The target is an Rrf2 family transcriptional regulator from Actinomycetota.

Target sequence: MDLTLSRRGDYVVRAAIGLAAAWDGNGAYRKIREVAEEMRLPASYTPQLLGILAKAGLAEAKAGRGGGYRLTRHPEEISLLEVIEAAEGDLVSRRCPLRGGPCRWDDVCALHPTWSRASEAIRAILAGTSLLEVARVDRHLDEGGTIPLPPTGHRRTSHRHGRRRSRGLAAS

Starting nanobody sequence: QVQLQESGGGLVQAGGSLRLSCAASGSISNIDAMTWYRQAPGKQREWVATMYNTGLTDYASSVEGRFTLSRDNAKNTVYLQMNSLKPEDTAVYYCNLREGAVRYWGQGTQVTVSS

Co-folded model of the target and the binder:
């Protein structure tokens, strides 16, 4: 079992972080190009990613000068679960996890009680994590900080020495 | 079921200080975050500050440096120390507790800062 987001889910989460990073007291709009550049998203795909957030009611668009996209609510009011489900649909099913052989029971199995608790725990953790918190961690890492957790094995593409901080993330 | 009780609001002159408290009670299994919001008359509710279950804190730029969150884990209580108060800080301050997908709200406490 591999708990990973789809490519679309990955990109939608990145787009949401980009909008959260721009939030001020009134929720500033961000240009599509700016979001794509900052969050390293495919430029041609970014309008669709922001559209996914808008369809879910998490973002809104404004045309014209000073327009772009912004979150419809403060990032503290938006859960990571909402963002993920905007892209992936219902993240965790209540269906039986067993895939082979005849089932001894209708609509349930011996694993159902435990699997349901595990599925609910995943949803609860993601629902309890705000987009603000995720954006804070992203900003912390961008500023050269560390987190006290086991590394994921993920490798950055950027050369560490000589890297300059993005001024677009320093809104404080 | 979780209940939030806010206290510490009142009238203060500009430059003064107040300390708000938000005490959580009831059937609390896991606190993901405790947050202060405020709402001035005729304005939308505004995020002020959040304390996460890790102890990390975040502040709105309008209050950073003047407001400080602290927590008493044994009492499930979060405090908002508000220093150098300005008339623009006048609002009803609401405490919010997040537990998974559920948000609990306090009744609000009035803060009035006179010039």
């Amino acid at each position: 079992m591999d708990l990973t987001l789809s490519r679309r889910g990955d990109y939608v989460v990145r787009a949401a972080i980009g909008l959260a990073a721009a939030w001020d007291g009134n929720g500033a709009y961000r240009k599509i190009r700016e979001v794509a550049e900052e969050m390293r998203l495919p430029a041609s795909y970014t309008p669709q990613l922001l559209g996914i957030l808008a369809k879910a009611g998490l973002a809104e668009a404004k045309a014209g000068r000073g327009g772009g996209y912004r979150l419809t609510r403060h990032p503290e009011e938006i859960s990571l679960l909402e963002v993920i489900e905007a892209a992936e649909g219902d993240l965790v099913s209540r269906r039986c996890p067993l895939r082979g052989g005849p089932c001894r029971w209708d609509d349930v199995c011996a694993l159902h009680p435990t699997w349901s608790r595990a599925s609910e725990a995943i949803r609860a953790i993601l629902a309890g994590t705000s987009l603000l918190e995720v954006a804070r961690v992203d900003r912390h890492l961008d500023e050269g900080g560390t987190i006290p957790l086991p590394p994921t094995g993920h490798r950055r593409t950027s050369h560490r020495h000589g890297r300059r901080r993005s001024r677009g993330l320093a809104a404080s | 079921q979780v209940q939030l009780q806010e206290s510490g609001g009142g009238l203060v002159q500009a430059g003064g200080s107040l300390r708000l408290s938000c005490a959580a009670s009831g059937s609390i299994s896991n606190i993901d975050a405790m947050t202060w919001y405020r709402q001035a008359p005729g304005k939308q509710r505004e995020w002020v500050a959040t304390m996460y279950n890790t102890g990390l804190t975040d502040y709105a730029s309008s209050v950073e440096g003047r407001f400080t969150l602290s927590r008493d884990n044994a009492k499930n209580t979060v405090y908002l120390q508000m220093n150098s108060l300005k008339p623009e800080d006048t609002a009803v301050y609401y405490c919010n507790l997040r537990e998974g997908a559920v948000r609990y709200w306090g009744q609000g406490t009035q803060v009035t800062v006179s010039s």

Every structure and binding outcome here comes from computation, and none from experiment.

In terms of binding, is the nanobody's Gly100Trp variant an improvement or a regression over the starting design? A predicted regression. Gly100, in the CDR3 loop, only grazes the target's Ala124, Ala127 and Gly128. With tryptophan there, the binder cannot be placed reliably, so no contacts explain the loss. The starting design remains the incumbent.

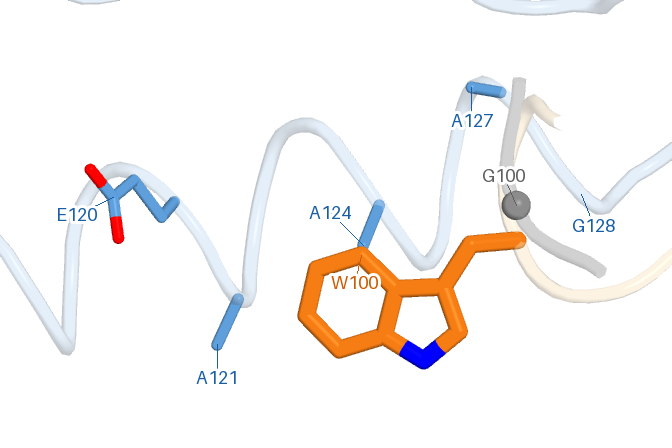
Gly100Trp is laid onto the earlier pose, with the old residue in gray, the new in orange, and target residues including Ala124, Ala127 and Gly128 in blue. Throughout, dashed lines are the polar contacts of just the one model drawn; the text counts only contacts that most of the models share.

Could you tell me whether Leu56Ile, in the binder's CDR2, is likely to hurt the interaction? Yes, it is predicted to hurt. Leu56 has no consistent partner on the target at this stage, and the variant's placement is uncertain. Branching closer to the backbone may disturb the loop, but the contacts cannot tell us. Leucine stays.

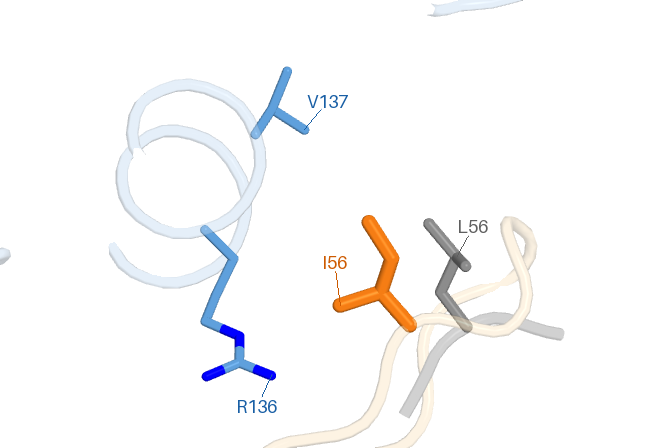
Leu56Ile is shown near the target's Arg136 and Val137.

True or false: Gly100Thr would boost the binder's affinity? False; predicted affinity goes down. Glycine's light contact with the target helix around Ala124 gives way to a complex with no dependable arrangement. Threonine is much smaller than tryptophan, so great bulk is unlikely to be the only difficulty here. The incumbent stands.

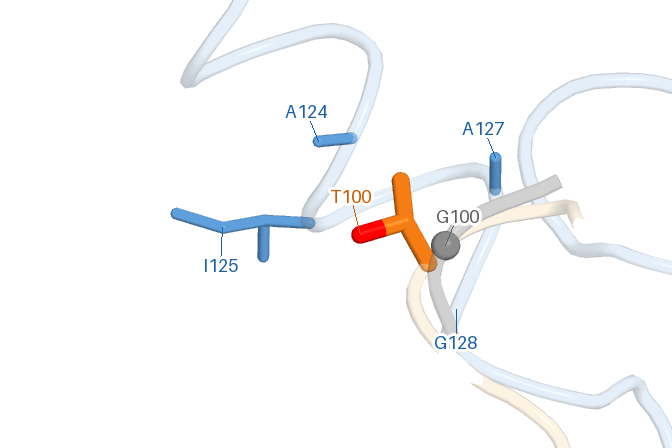
Gly100Thr is overlaid on the earlier pose beside the target's Ala124, Ile125, Ala127 and Gly128.

Would you classify binding after Thr57Asp, in CDR2, as increased, decreased or unchanged? Increased, by prediction. Both residues hydrogen-bond to the target's Arg136 through their own backbone, while elsewhere the binder's Arg98 stops resting against the target's Ser130. No new contact at position 57 explains the gain, though a negative charge may suit the neighborhood of the target's Arg136 and Arg139. This step puts Asp57 into the incumbent.

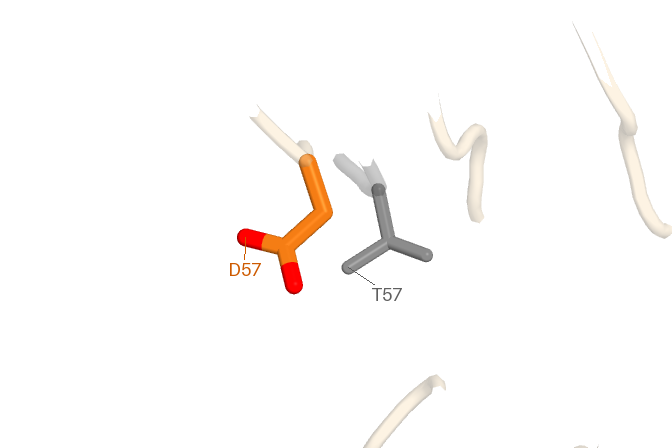
Thr57Asp is shown with no target residue close enough to draw.

What is the expected binding outcome of Gly100Tyr? Probably diminished binding. Where glycine skims the target's Ala124, Ala127 and Gly128, tyrosine lies against its Ile125. A ring on a hydrophobic side chain looks reasonable, yet in this design it apparently fails to repay some cost that the contacts do not reveal. The replacement is dropped.

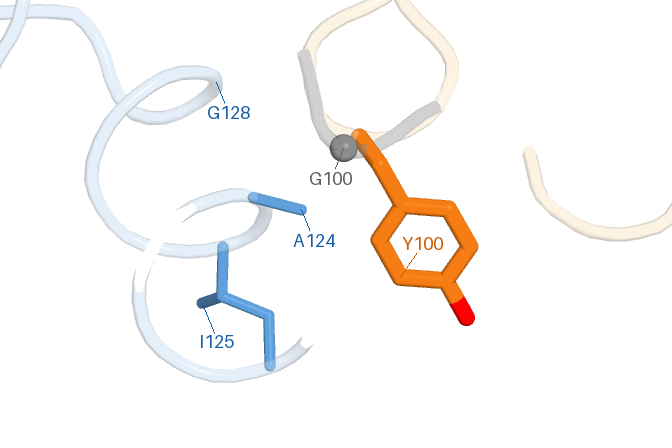
Gly100Tyr is shown with the target's Ala124, Ile125 and Gly128.

Does Asp58Glu, in CDR2, hurt or help binding? It is predicted to hurt. The binder's Asp58 leans on the target's Arg136 and, in the incumbent, forms a salt bridge with its Arg139. Glutamate keeps both interactions, so the loss has no obvious source; perhaps the longer chain must bend awkwardly to reach the same partners. Asp58 stays.

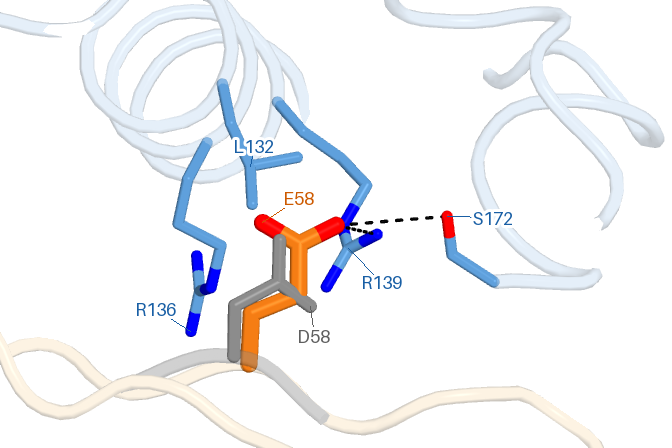
Asp58Glu is shown among the target's Leu132, Arg136, Arg139 and Ser172.

Is Thr50Leu, in CDR2, an improvement or a regression over the incumbent? A large predicted regression. Thr50 brushes the target's Glu76, and the leucine variant finds no convincing way to sit on the target. A larger, nonpolar side chain may crowd that carboxylate while offering it no hydrogen bond. We keep threonine.

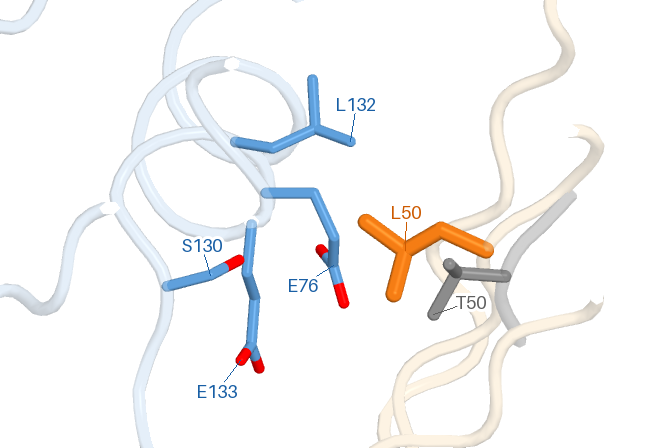
Thr50Leu is laid onto the earlier pose near the target's Glu76, Ser130, Leu132 and Glu133.

Can anyone say whether Leu56Tyr is likely to hurt the interaction? Yes, and the predicted harm is large. In the incumbent, the binder's Leu56 now nestles against the target's Arg136, Val137 and His140, whereas the tyrosine variant cannot be positioned with confidence. Since isoleucine also loses, leucine's particular shape seems to matter beyond its hydrophobicity. It is retained.

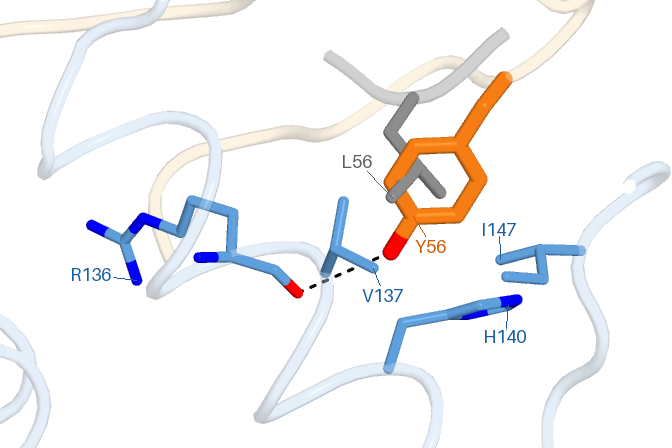
Leu56Tyr is shown with the target's Arg136, Val137, His140 and Ile147.

True or false: Arg98Tyr, in CDR3, would raise affinity? False; computed affinity falls sharply. The binder's Arg98 lies against the target's Gly128, hydrogen-bonds to that residue's backbone and forms a salt bridge with the target's Glu133. Tyrosine yields no trustworthy complex, plausibly because a stiff, neutral ring cannot stand in for a flexible, positive side chain. Arginine remains.

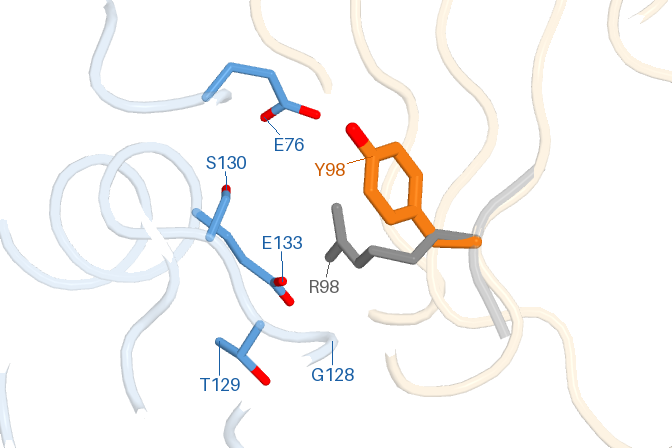
Arg98Tyr is overlaid on the earlier pose near target residues including Glu76, Gly128 and Glu133.

Is binding increased, decreased or unchanged by Arg98Gly? Greatly decreased, the prediction says. Glycine has no side chain to reach the target's Gly128 or Glu133, and again the binder's position is unresolved. When a large residue and a tiny one both fail, the likely common cause is the loss of arginine's charge and hydrogen bonding. The incumbent holds.

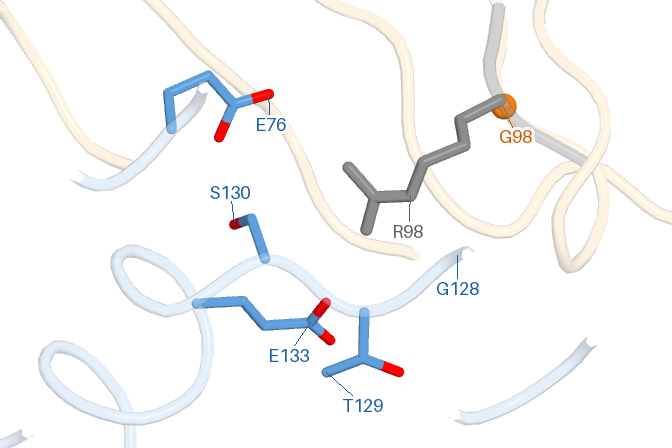
Arg98Gly is laid onto the earlier pose near target residues including Glu76, Gly128 and Glu133.

What binding outcome should we expect from Tyr52Phe, in CDR2? Probably improved binding, as modelled. Tyr52 hydrogen-bonds to the target's Glu76 and to the backbone of its Glu133, on which it also rests. Phenylalanine gives up those bonds and settles against the target's Leu132, Glu133 and Arg136. Even charged residues have nonpolar stems, and a snug fit among them may be worth more than the hydroxyl. Phe52 joins Asp57 in the incumbent.

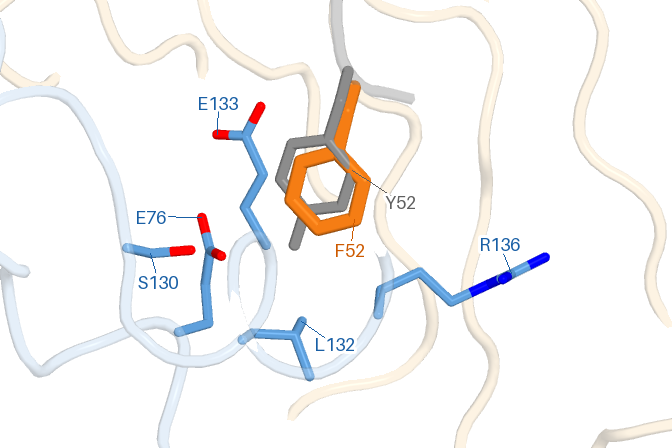
Tyr52Phe is shown with the target's Glu76, Ser130, Leu132, Glu133 and Arg136.

Would you say Thr54Tyr, in the same loop, hurts or helps? It hurts predicted binding. Threonine makes only glancing contact with the target's Glu133, while tyrosine presses against both that residue and the nearby Val137. The contacts leave the loss unexplained, but this step shows that broader contact need not mean a better design. Thr54 stays.

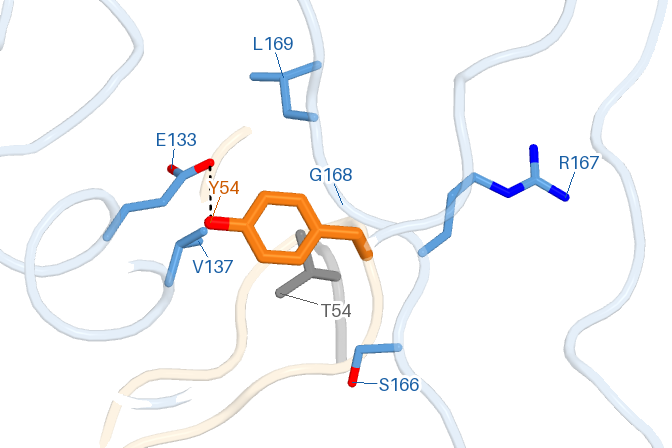
Thr54Tyr is shown with the target's Glu133, Val137 and Ser166 through Leu169.

Is Asp57Asn an improvement or a regression over the incumbent? Neither; it is predicted to perform on par. The binder's backbone hydrogen bond to the target's Arg136 survives. Asparagine has nearly aspartate's shape without its charge, which weakens the idea that charge drives the earlier gain over threonine; an effect on loop shape would fit both results. We carry on with Asp57.

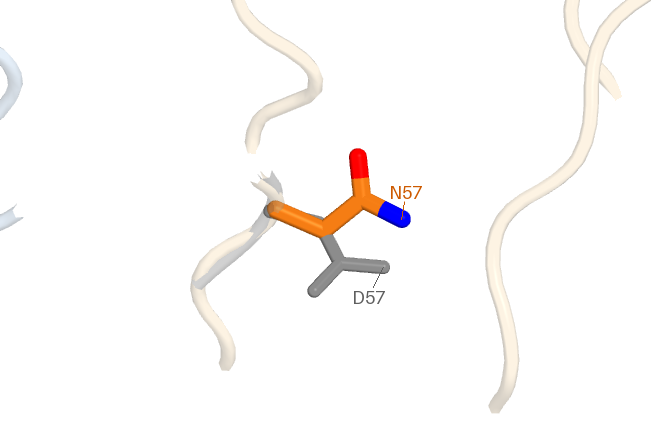
Asp57Asn is shown with no target residue within drawing distance.

Could you tell me whether Asn53Ala, in CDR2, is likely to hurt the interaction? No, the modelled interaction stays about the same. Asn53 scarcely reaches the target's Glu133, and alanine has no lasting contact, so there is presumably little to lose. The incumbent keeps Asn53.

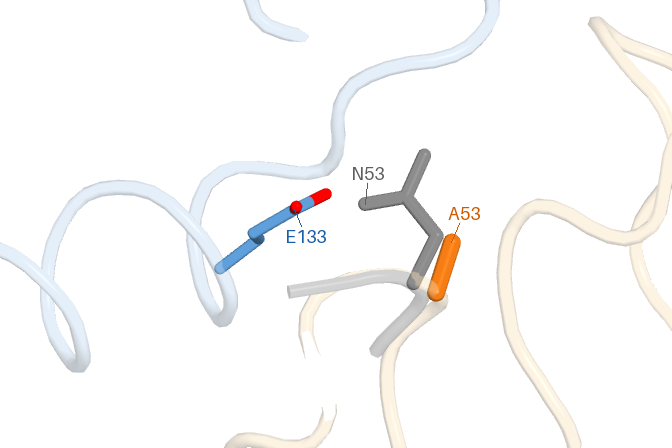
Asn53Ala is shown beside the target's Glu133.

True or false: Asp58Leu would boost the binder's affinity? False; predicted affinity drops steeply. Aspartate sits against the target's Arg136 and pairs with its Arg139, while leucine cannot form a salt bridge and leaves the complex ill defined. Together with the milder loss for glutamate, this suggests that both negative charge and short reach matter. Asp58 is kept.

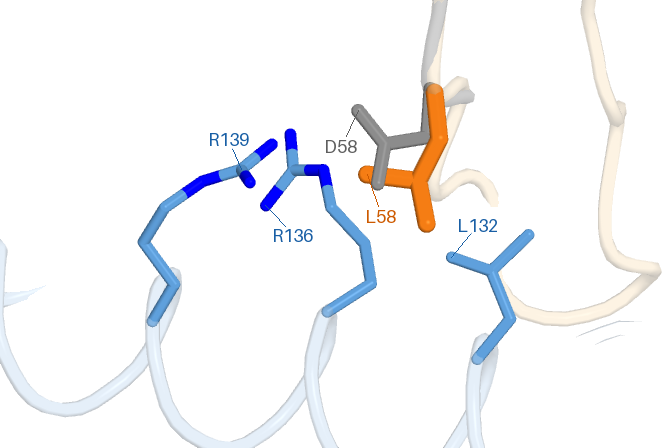
Asp58Leu is overlaid on the earlier pose beside the target's Leu132, Arg136 and Arg139.

How would you classify binding when Gly100Tyr is made in the present incumbent: increased, decreased or unchanged? Increased, as computed. Glycine's faint contact with the target's Ala127 and Gly128 gives way to a ring lying across its Ala124 and Ile125. In the earlier, losing step, tyrosine engages Ile125 but not Ala124. The two backgrounds differ only by Tyr52Phe, which may seat the binder so that the ring fits along this helix. Tyr100 is carried forward.

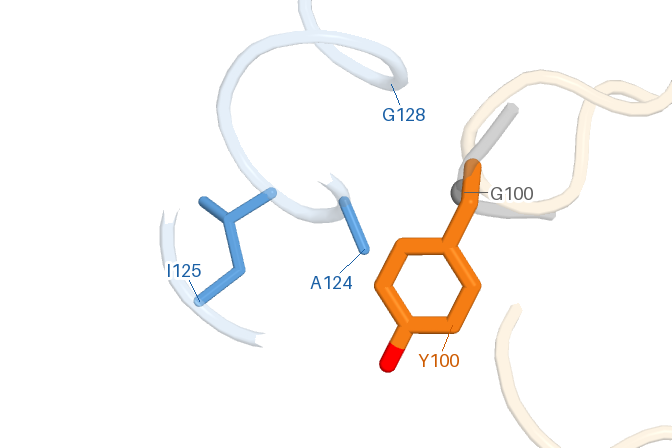
Gly100Tyr is shown beside the target's Ala124, Ile125 and Gly128.

The best design overall is Tyr52Phe/Thr57Asp/Gly100Tyr, which has a confidently modelled interface and is predicted to bind far better than the start.

Final sequence: QVQLQESGGGLVQAGGSLRLSCAASGSISNIDAMTWYRQAPGKQREWVATMFNTGLDDYASSVEGRFTLSRDNAKNTVYLQMNSLKPEDTAVYYCNLREYAVRYWGQGTQVTVSS

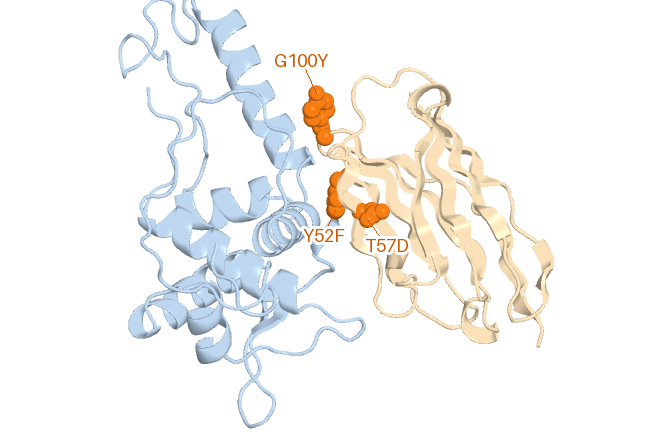
The final complex has the target in pale blue, the binder in pale orange, and the Phe52, Asp57 and Tyr100 side chains as orange spheres.

So what does this target want? The predictions favor surrounding its Glu76 with hydrogen bonds from the binder's Thr35 and Tyr37 and salt bridges from Arg98 and Arg103, with Trp47 alongside. Against the target's stretch from Leu132 to His140, they favor a binder with phenylalanine at 52, leucine at 56, aspartate or asparagine at 57, and a short acid at 58. Tyrosine at 100 suits the target's Ala124 and Ile125, but wins only with Phe52 present.

On the binder, they argue against giving up Arg98, lengthening Asp58 or making it nonpolar, reshaping Leu56, and placing leucine at 50 or tyrosine at 54. Tryptophan and threonine at 100 are also disfavored, though both are tested only in the starting design.